# Shaping a minibinder against a head-tail joining protein

The binder covers a patch of β-strands and neighbouring loops on its target, a head-tail joining protein. This surface mixes several arginines and an aspartate with aromatic and aliphatic side chains.

Target sequence: MNAGAFTHRLVFLKAVKTQSASGAVKEELVESFRSRAYLRTLRPTYDKDGLQAREVVDTSAVVFVVRADKRLSASGWLRFNGALYRIVLLQPMLDRTVQVTARFVDE

Starting binder, 94 residues: MTVEEAMERLKYGPLNMSDIMEAEDTIAEPENPDIEKLEEAVELLEKKLEKLEKVIEENKDKGEEYLELRRDFAKFIRENIEEFKELIEKLKNQ

Backbone model:
């Protein structure tokens, strides 16, 4: 996941419920679709009054920009470089693209 | 979309991020892409990048949010150009 990581396709996932022969219900993540993405670097910011320089970039969060797609869901997940992330925000951006903010999920 | 439509979009199309992303995906989607098309795409992307950089330079007064989005777009194009160049080198060495 090295020289090409910034240009890997994201694998967007959705949860589906499955039931074992014993009747237990579990949720599994299955592929919904793939999309290339641009990885944005989050930068530290001051609050709006400029009084605080202590806000730390959330190192467990990543920000991507992808083409708008009706299959995007704010309640979904994505896989990037083998790691699982939970989507926490979708923001429309310029030129029919969407900014996807996601948090790393420890598997 | 076809590779030919994608090339025409890169050559004649507007400086639109979603349109460029779609064209790049189309051109690079085949498992064994046409090297000549990849080389042409690099040249066209370099021209798009030059135009975008000029837009950024000429619009410094539009505010930081405007500029940051275009700088991100330019960085994306640069990275895609390098990816295409790496793919071309890989294909030429088989």
């Amino acid at each position: 996941m090295n020289a090409g990581a910034f240009t890997h396709r994201l694998v967007f996932l959705k949860a589906v419920k499955t039931q074992s022969a014993s009747g237990a219900v579990k949720e599994e993540l299955v592929e919904s679709f793939r999309s290339r993405a641009y990885l944005r670097t989050l930068r530290p910011t001051y609050d709006k009054d400029g009084l605080q320089a202590r806000e730390v970039v959330d190192t467990s969060a990543v920000v991507f920009v992808v083409r708008a797609d009706k299959r995007l869901s704010a309640s979904g997940w994505l896989r990037f470089n083998g790691a699982l992330y939970r989507i926490v925000l979708l923001q429309p951006m310029l030129d029919r693209t969407v900014q996807v903010t996601a948090r790393f999920v420890d598997e | 979309m076809t590779v030919e439509e994608a090339m025409e979009r890169l050559k004649y199309g507007p400086l639109n991020m979603s349109d460029i992303m779609e064209a790049e995906d189309t051109i690079a989607e085949p498992e064994n892409p046409d090297i000549e098309k990849l080389e042409e795409a690099v040249e066209l992307l370099e021209k798009k990048l030059e135009k975008l950089e000029k837009v950024i330079e000429e619009n410094k007064d539009k505010g930081e949010e405007y500029l940051e989005l275009r700088r991100d777009f330019a960085k994306f194009i640069r990275e895609n150009i390098e990816e295409f160049k790496e793919l071309i080198e890989k294909l030429k060495n088989q």

All structures and binding effects described here are computed predictions, and none is a measurement.

The starting binder meets the target mainly through its second and fourth helices. Helix 2 and the loop before it lie along target R36, R67 and the D95–T97 stretch, while helix 4 crosses target T7, R36, Y38, R40 and M93. Every mutation below is in the binder, and each variant is compared with the running best.

## E79→K

E79→K leaves predicted binding essentially unchanged and is not kept. On helix 4, the glutamate only grazes target Y38, whereas the lysine rests against it. The binder also shifts, losing the salt bridge from its E24 and the hydrogen bond from its N80 to target R36, plus its D72 contact with Y38. Gains and losses may cancel.

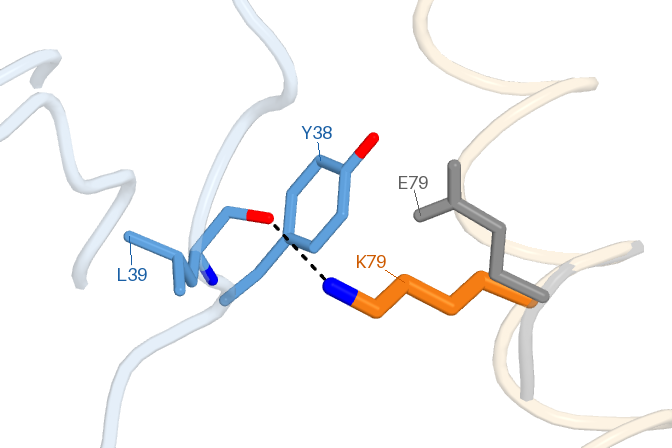
E79→K near target Y38 and L39, with the old binder laid onto the new pose; the old side chain is gray, the new one orange and the target blue. In every panel, a dashed line is a polar contact in that particular model; the text counts only contacts that most of the models share.

## E22→M + L69→D

The predicted effect of E22→M + L69→D is negative. Beforehand, E22 on helix 2 lies against target R67 and L69 on helix 4 against target M93. The variant cannot be placed reliably. Removing an acid beside arginine or putting one beside methionine could each be costly.

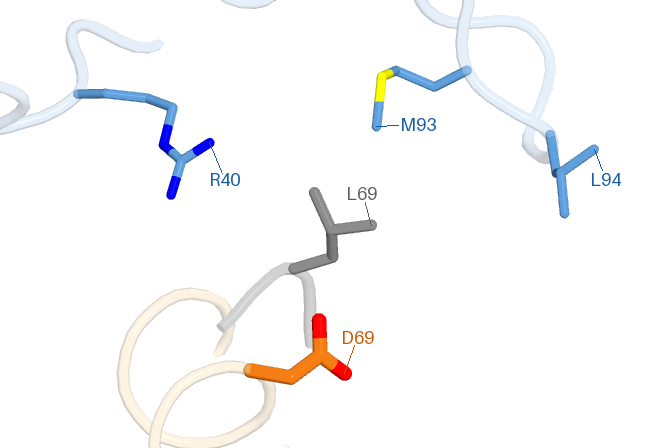
L69→D with target R40, M93 and L94.

## M21→A + E22→D + E24→N + E79→R

With M21→A + E22→D + E24→N + E79→R, predicted affinity falls sharply. The mutations shorten both helix 2 side chains lying on target R67, remove the charge that pairs with target R36, and add a positive charge near target Y38. A poorer match to this basic surface is plausible, but the new binding geometry is uncertain.

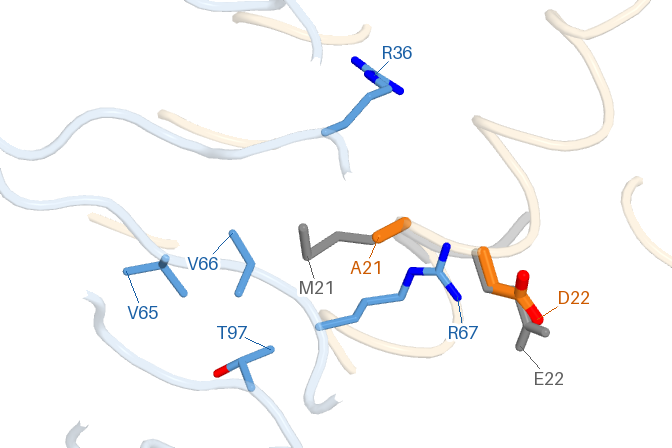
M21→A and E22→D near target R36, R67 and T97, with the variant laid onto the earlier pose.

## N16→D

N16→D improves predicted binding and becomes the running best. In the loop before helix 2, the asparagine touches target D95. Aspartate keeps that contact and adds a salt bridge to target R96, which apparently outweighs the like charge of D95 nearby. The gain comes despite lost contacts between binder D72 and target Y38, and binder E83 and target T7.

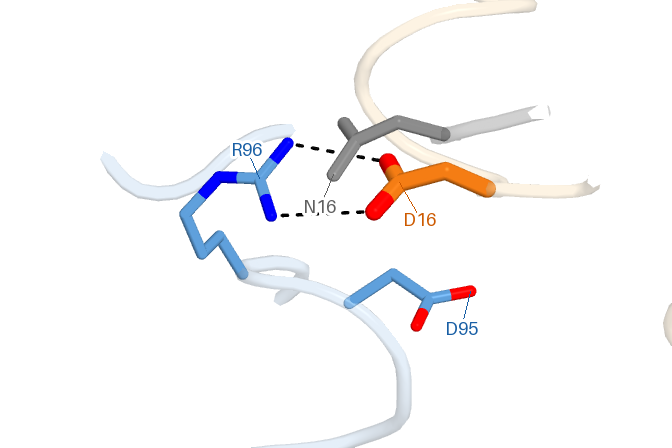
N16→D with target D95 and R96.

## S18→G + D72→E + F76→I + E79→L

Predicted affinity rises greatly with S18→G + D72→E + F76→I + E79→L, and all four are carried forward. S18 on helix 2 hydrogen-bonds to target R67 and touches R96; glycine instead makes a backbone-to-backbone hydrogen bond with target D95, perhaps because it permits a closer approach.

On helix 4, the longer E72 retains the salt bridge to target R40 and also lies against its side chain. I76 keeps the phenylalanine's contact with target Y38 and adds V65. Position 79 moves from Y38 to target F6, a natural partner for leucine.

The binder settles differently: its M17 gains target L94 and its M21 gains Y38 and T97, while its A28 and F84 leave F6. Better nonpolar packing is a likely contributor, though no single mutation can be credited.

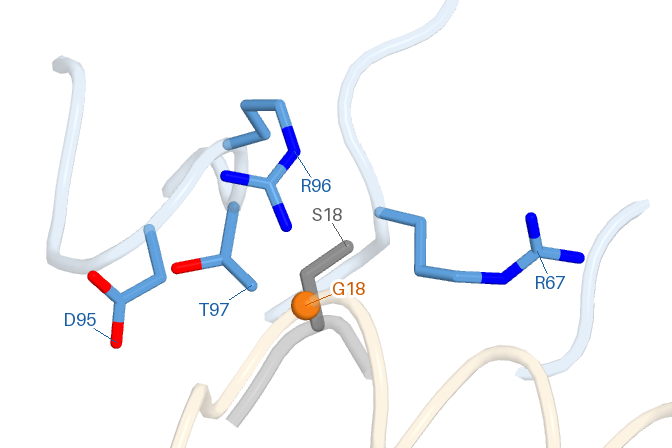
S18→G with target R67, D95, R96 and T97.

## F73→K

Predicted binding is greatly reduced by F73→K. The helix 4 phenylalanine sits against target L94, and with lysine no dependable complex emerges. A charge probably suits this nonpolar spot poorly, and losing the ring may also weaken the binder's own packing.

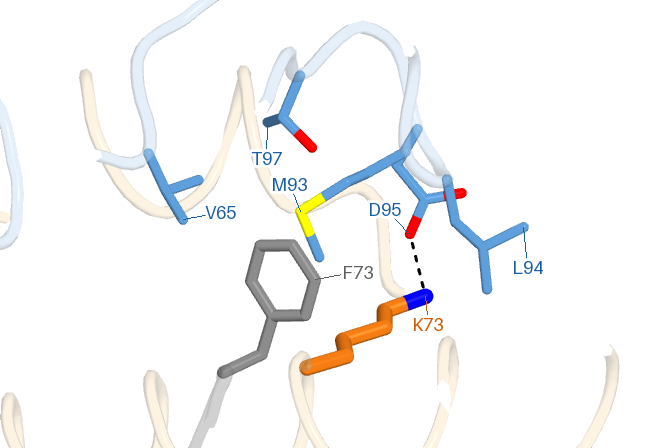
F73→K with target V65, M93 and L94.

## K75→R

K75→R scores about level with the running best and is not retained. The helix 4 lysine has no consistent target partner, while arginine hydrogen-bonds to the backbone of target L39, and binder N80 picks up target Y38. The extra contacts bring no clear predicted benefit, possibly because water competes for the hydrogen bond.

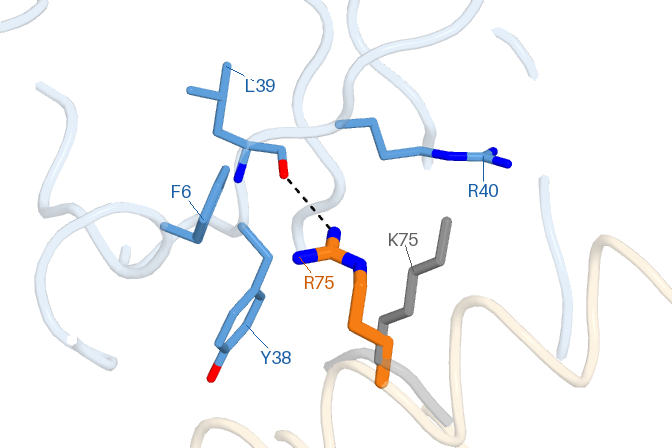
K75→R with target Y38, L39 and R40.

## D16→S + L69→P + R70→A + L79→V

D16→S + L69→P + R70→A + L79→V has a strongly negative predicted effect, and the binder's placement becomes unclear. The variant removes the acid paired with target R96 and trims side chains that cover target M93 and L94 (L69), L94 (R70) and F6 (L79). Proline may also distort helix 4. Any of these could contribute.

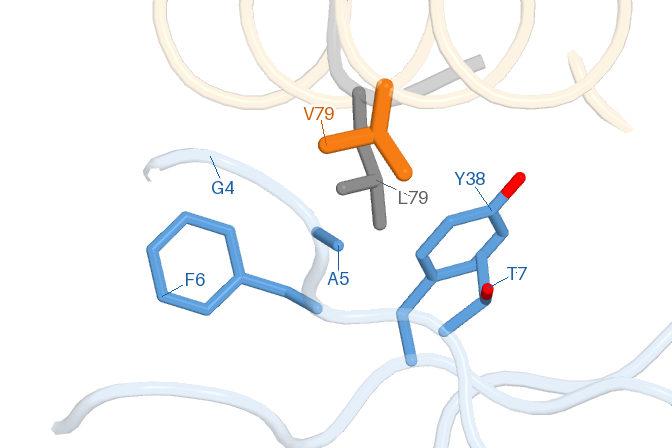
L79→V with target F6, T7 and Y38.

## E22→I

On its own, E22→I makes predicted affinity fall steeply. Both side chains lie against target R67; elsewhere, binder N80 gains target Y38 and binder M17 loses its packing on target D95. These small changes hardly explain the drop. Glutamate may offer favorable electrostatics near R67, and it suits a helix better than β-branched isoleucine.

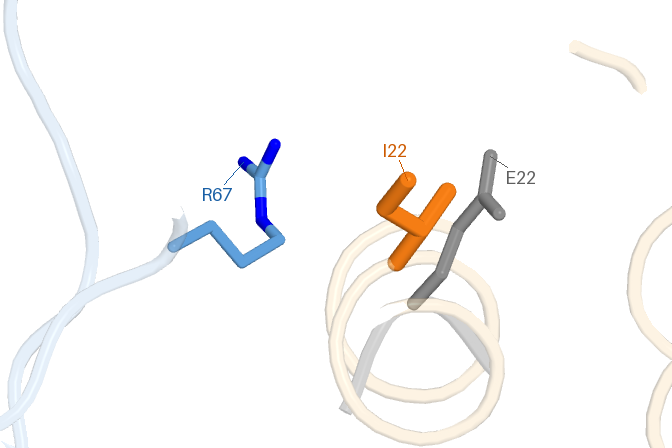
E22→I with target R67.

## I20→H + K75→R

I20→H + K75→R scores above the running best and replaces it. R75 again reaches the backbone of target L39, which lysine does not, and binder L79 and E82 gain contact with target A3. Neither isoleucine nor histidine at position 20 on helix 2 consistently touches the target. Since K75→R alone is neutral, the gain seems to involve H20, by itself or with R75, through a route the contacts do not reveal.

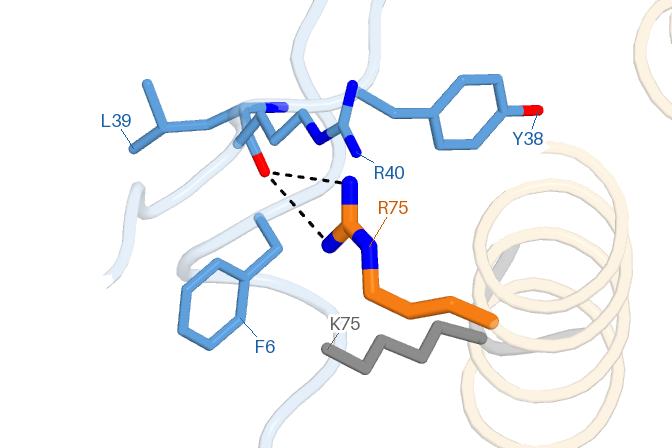
K75→R in this variant, with target Y38, L39 and R40.

## L15→N

The predicted effect of L15→N is strongly negative. Either residue in this loop position only brushes target D95, but the surroundings rearrange. Binder M17 loses its packing on target L94 and D95, and binder L69 trades target M93 for D95, while binder E65 gains L94. Leucine may matter indirectly, by holding the loop and M17 in place.

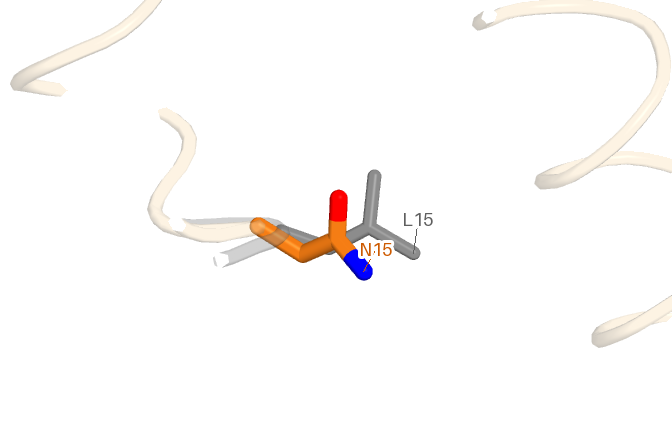
L15→N, with no target residue close enough to be drawn.

## E22→Y + E72→D + I76→D + L79→E

E22→Y + E72→D + I76→D + L79→E scores far below the running best and yields no trustworthy arrangement. It removes the acid beside target R67 and shortens E72, which spans target R40, V65 and M93. It also places acids where I76 meets target Y38 and V65 and where L79 meets target A3 and F6. Burying those charges would probably be costly, even on an arginine-rich target.

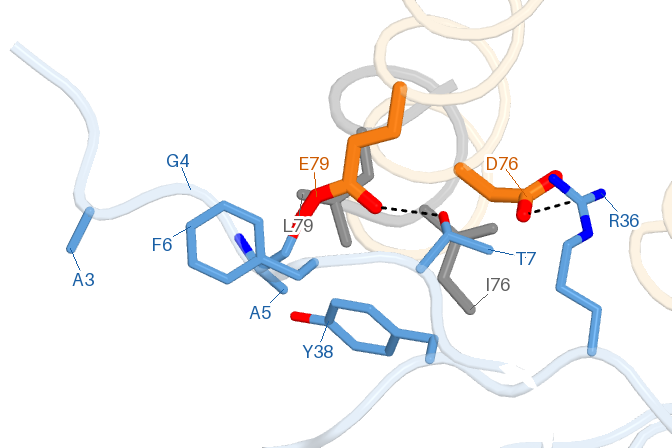
L79→E and I76→D with target A3, F6, R36 and Y38.

## L79→F

Predicted affinity drops heavily with L79→F. Leucine fits against target A3 and F6, whereas the ring touches F6 and Y38. Binder E83 gains target T7, but binder M17 and R70 lose target L94, and binder E72 loses M93. The bulkier side chain may pry the other end of the interface loose.

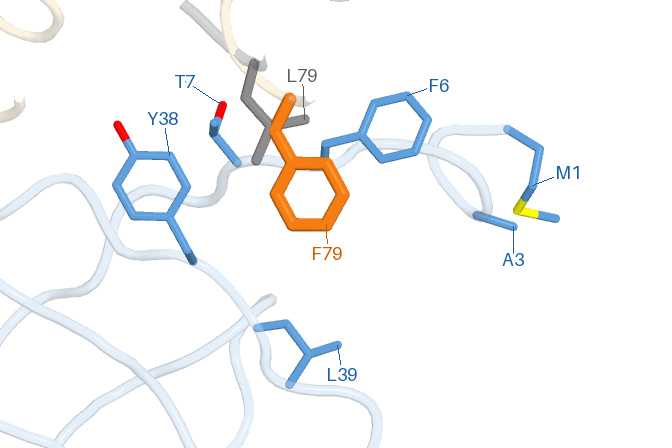
L79→F with target A3, F6 and Y38.

## L69→Y + R75→I

L69→Y + R75→I reduces predicted binding by a wide margin. Position 69 leaves target M93 and L94 to touch and hydrogen-bond with D95. Position 75 exchanges its bond to the target L39 backbone for contact with Y38.

Binder L79 gains target A5 and Y38, and binder E83 bonds to T7. However, binder M17 loses target L94 and its backbone bond to D95, and binder M21 loses Y38. The new contacts seem a poor trade for those of the methionines, whichever mutation is responsible.

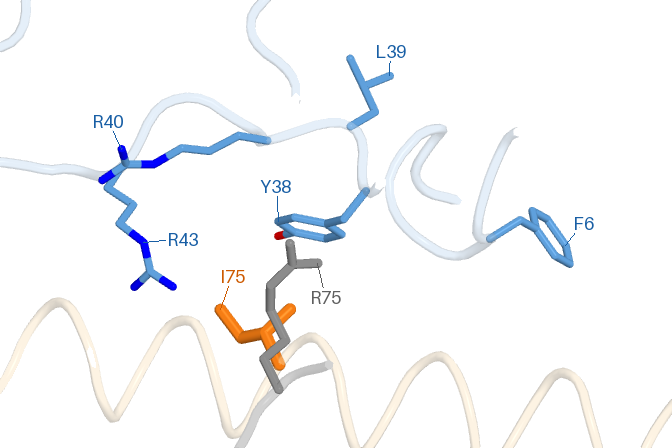
R75→I with target Y38, L39 and R40.

## G18→K + E29→W + E72→R + F73→M

For G18→K + E29→W + E72→R + F73→M, predicted affinity falls a long way, with no well-defined complex. Lysine may crowd the backbone bond between G18 and target D95, and R72 would face its like charge in target R40. Loop residue E29 and helix residue F73 only skim target R9 and L94, respectively, so their role is harder to judge.

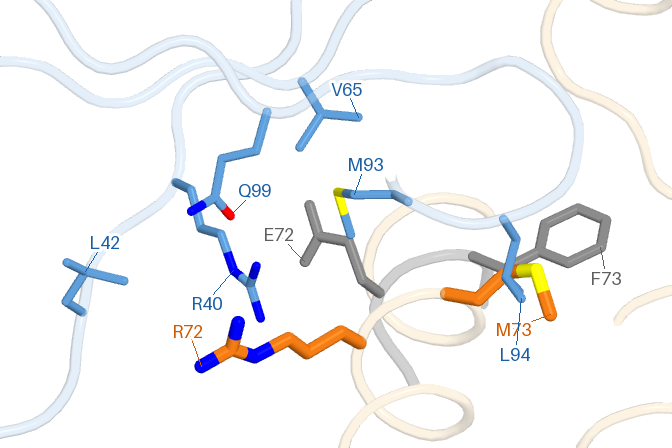
E72→R and F73→M near target R40, M93 and L94, with the variant laid onto the earlier pose.

## L69→N + R70→Y + E72→K + R75→K

L69→N + R70→Y + E72→K + R75→K is strongly negative for predicted binding, and its docking is unresolved. It alters the side chains covering target M93 and L94, reverses the charge facing target R40, and removes the arginine bonded to target L39. Repulsion and lost nonpolar contact are plausible causes that cannot be separated here.

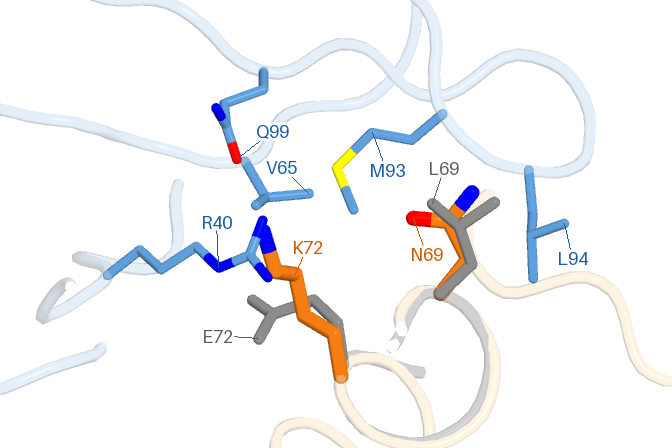
E72→K and L69→N near target R40, M93 and L94, with the variant laid onto the earlier pose.

## What this target wants from a binder

The best design carries N16→D + S18→G + I20→H + D72→E + K75→R + F76→I + E79→L. It scores far above the start, and its interface is predicted with confidence.

Final sequence: MTVEEAMERLKYGPLDMGDHMEAEDTIAEPENPDIEKLEEAVELLEKKLEKLEKVIEENKDKGEEYLELRREFARIIRLNIEEFKELIEKLKNQ

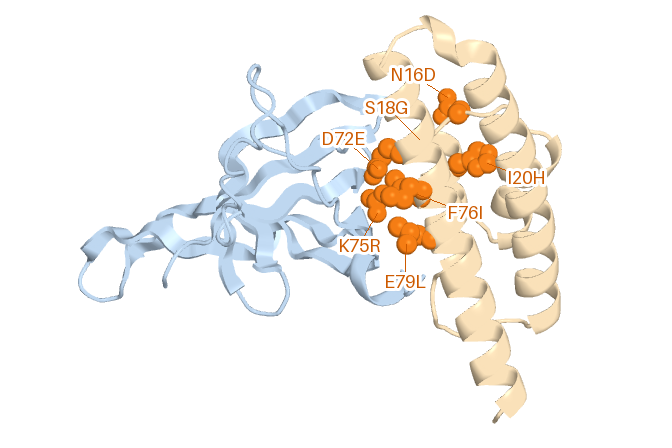
The final complex, with the target pale blue, the binder pale orange and side chains that differ from the start as orange spheres.

The predictions favor acids beside the target's arginines: binder D16 and D19 at R96, E22 and D25 at R67, D25 and E83 at R36, and E72 at R40. Single mutations support D16 and E22 directly.

Between these charges, they favor closely fitted nonpolar side chains. Binder M17 covers target L94 and T97, M21 covers Y38 and V66, L69 covers M93 and L94, I76 covers Y38 and V65, and L79 covers A3 and F6. Glycine at binder position 18 accompanies a backbone bond to target D95, although its benefit is not isolated. Binder L15 and F73 are worth preserving despite their slight target contact, and H20 and R75 are best kept together.

The predictions argue against lysine at binder position 73, asparagine at 15, isoleucine at 22 and phenylalanine at 79. Less directly, they discourage positive charge at 72, acids at 69 and 76, and changes that pull binder M17 away from the target's L94–D95 turn.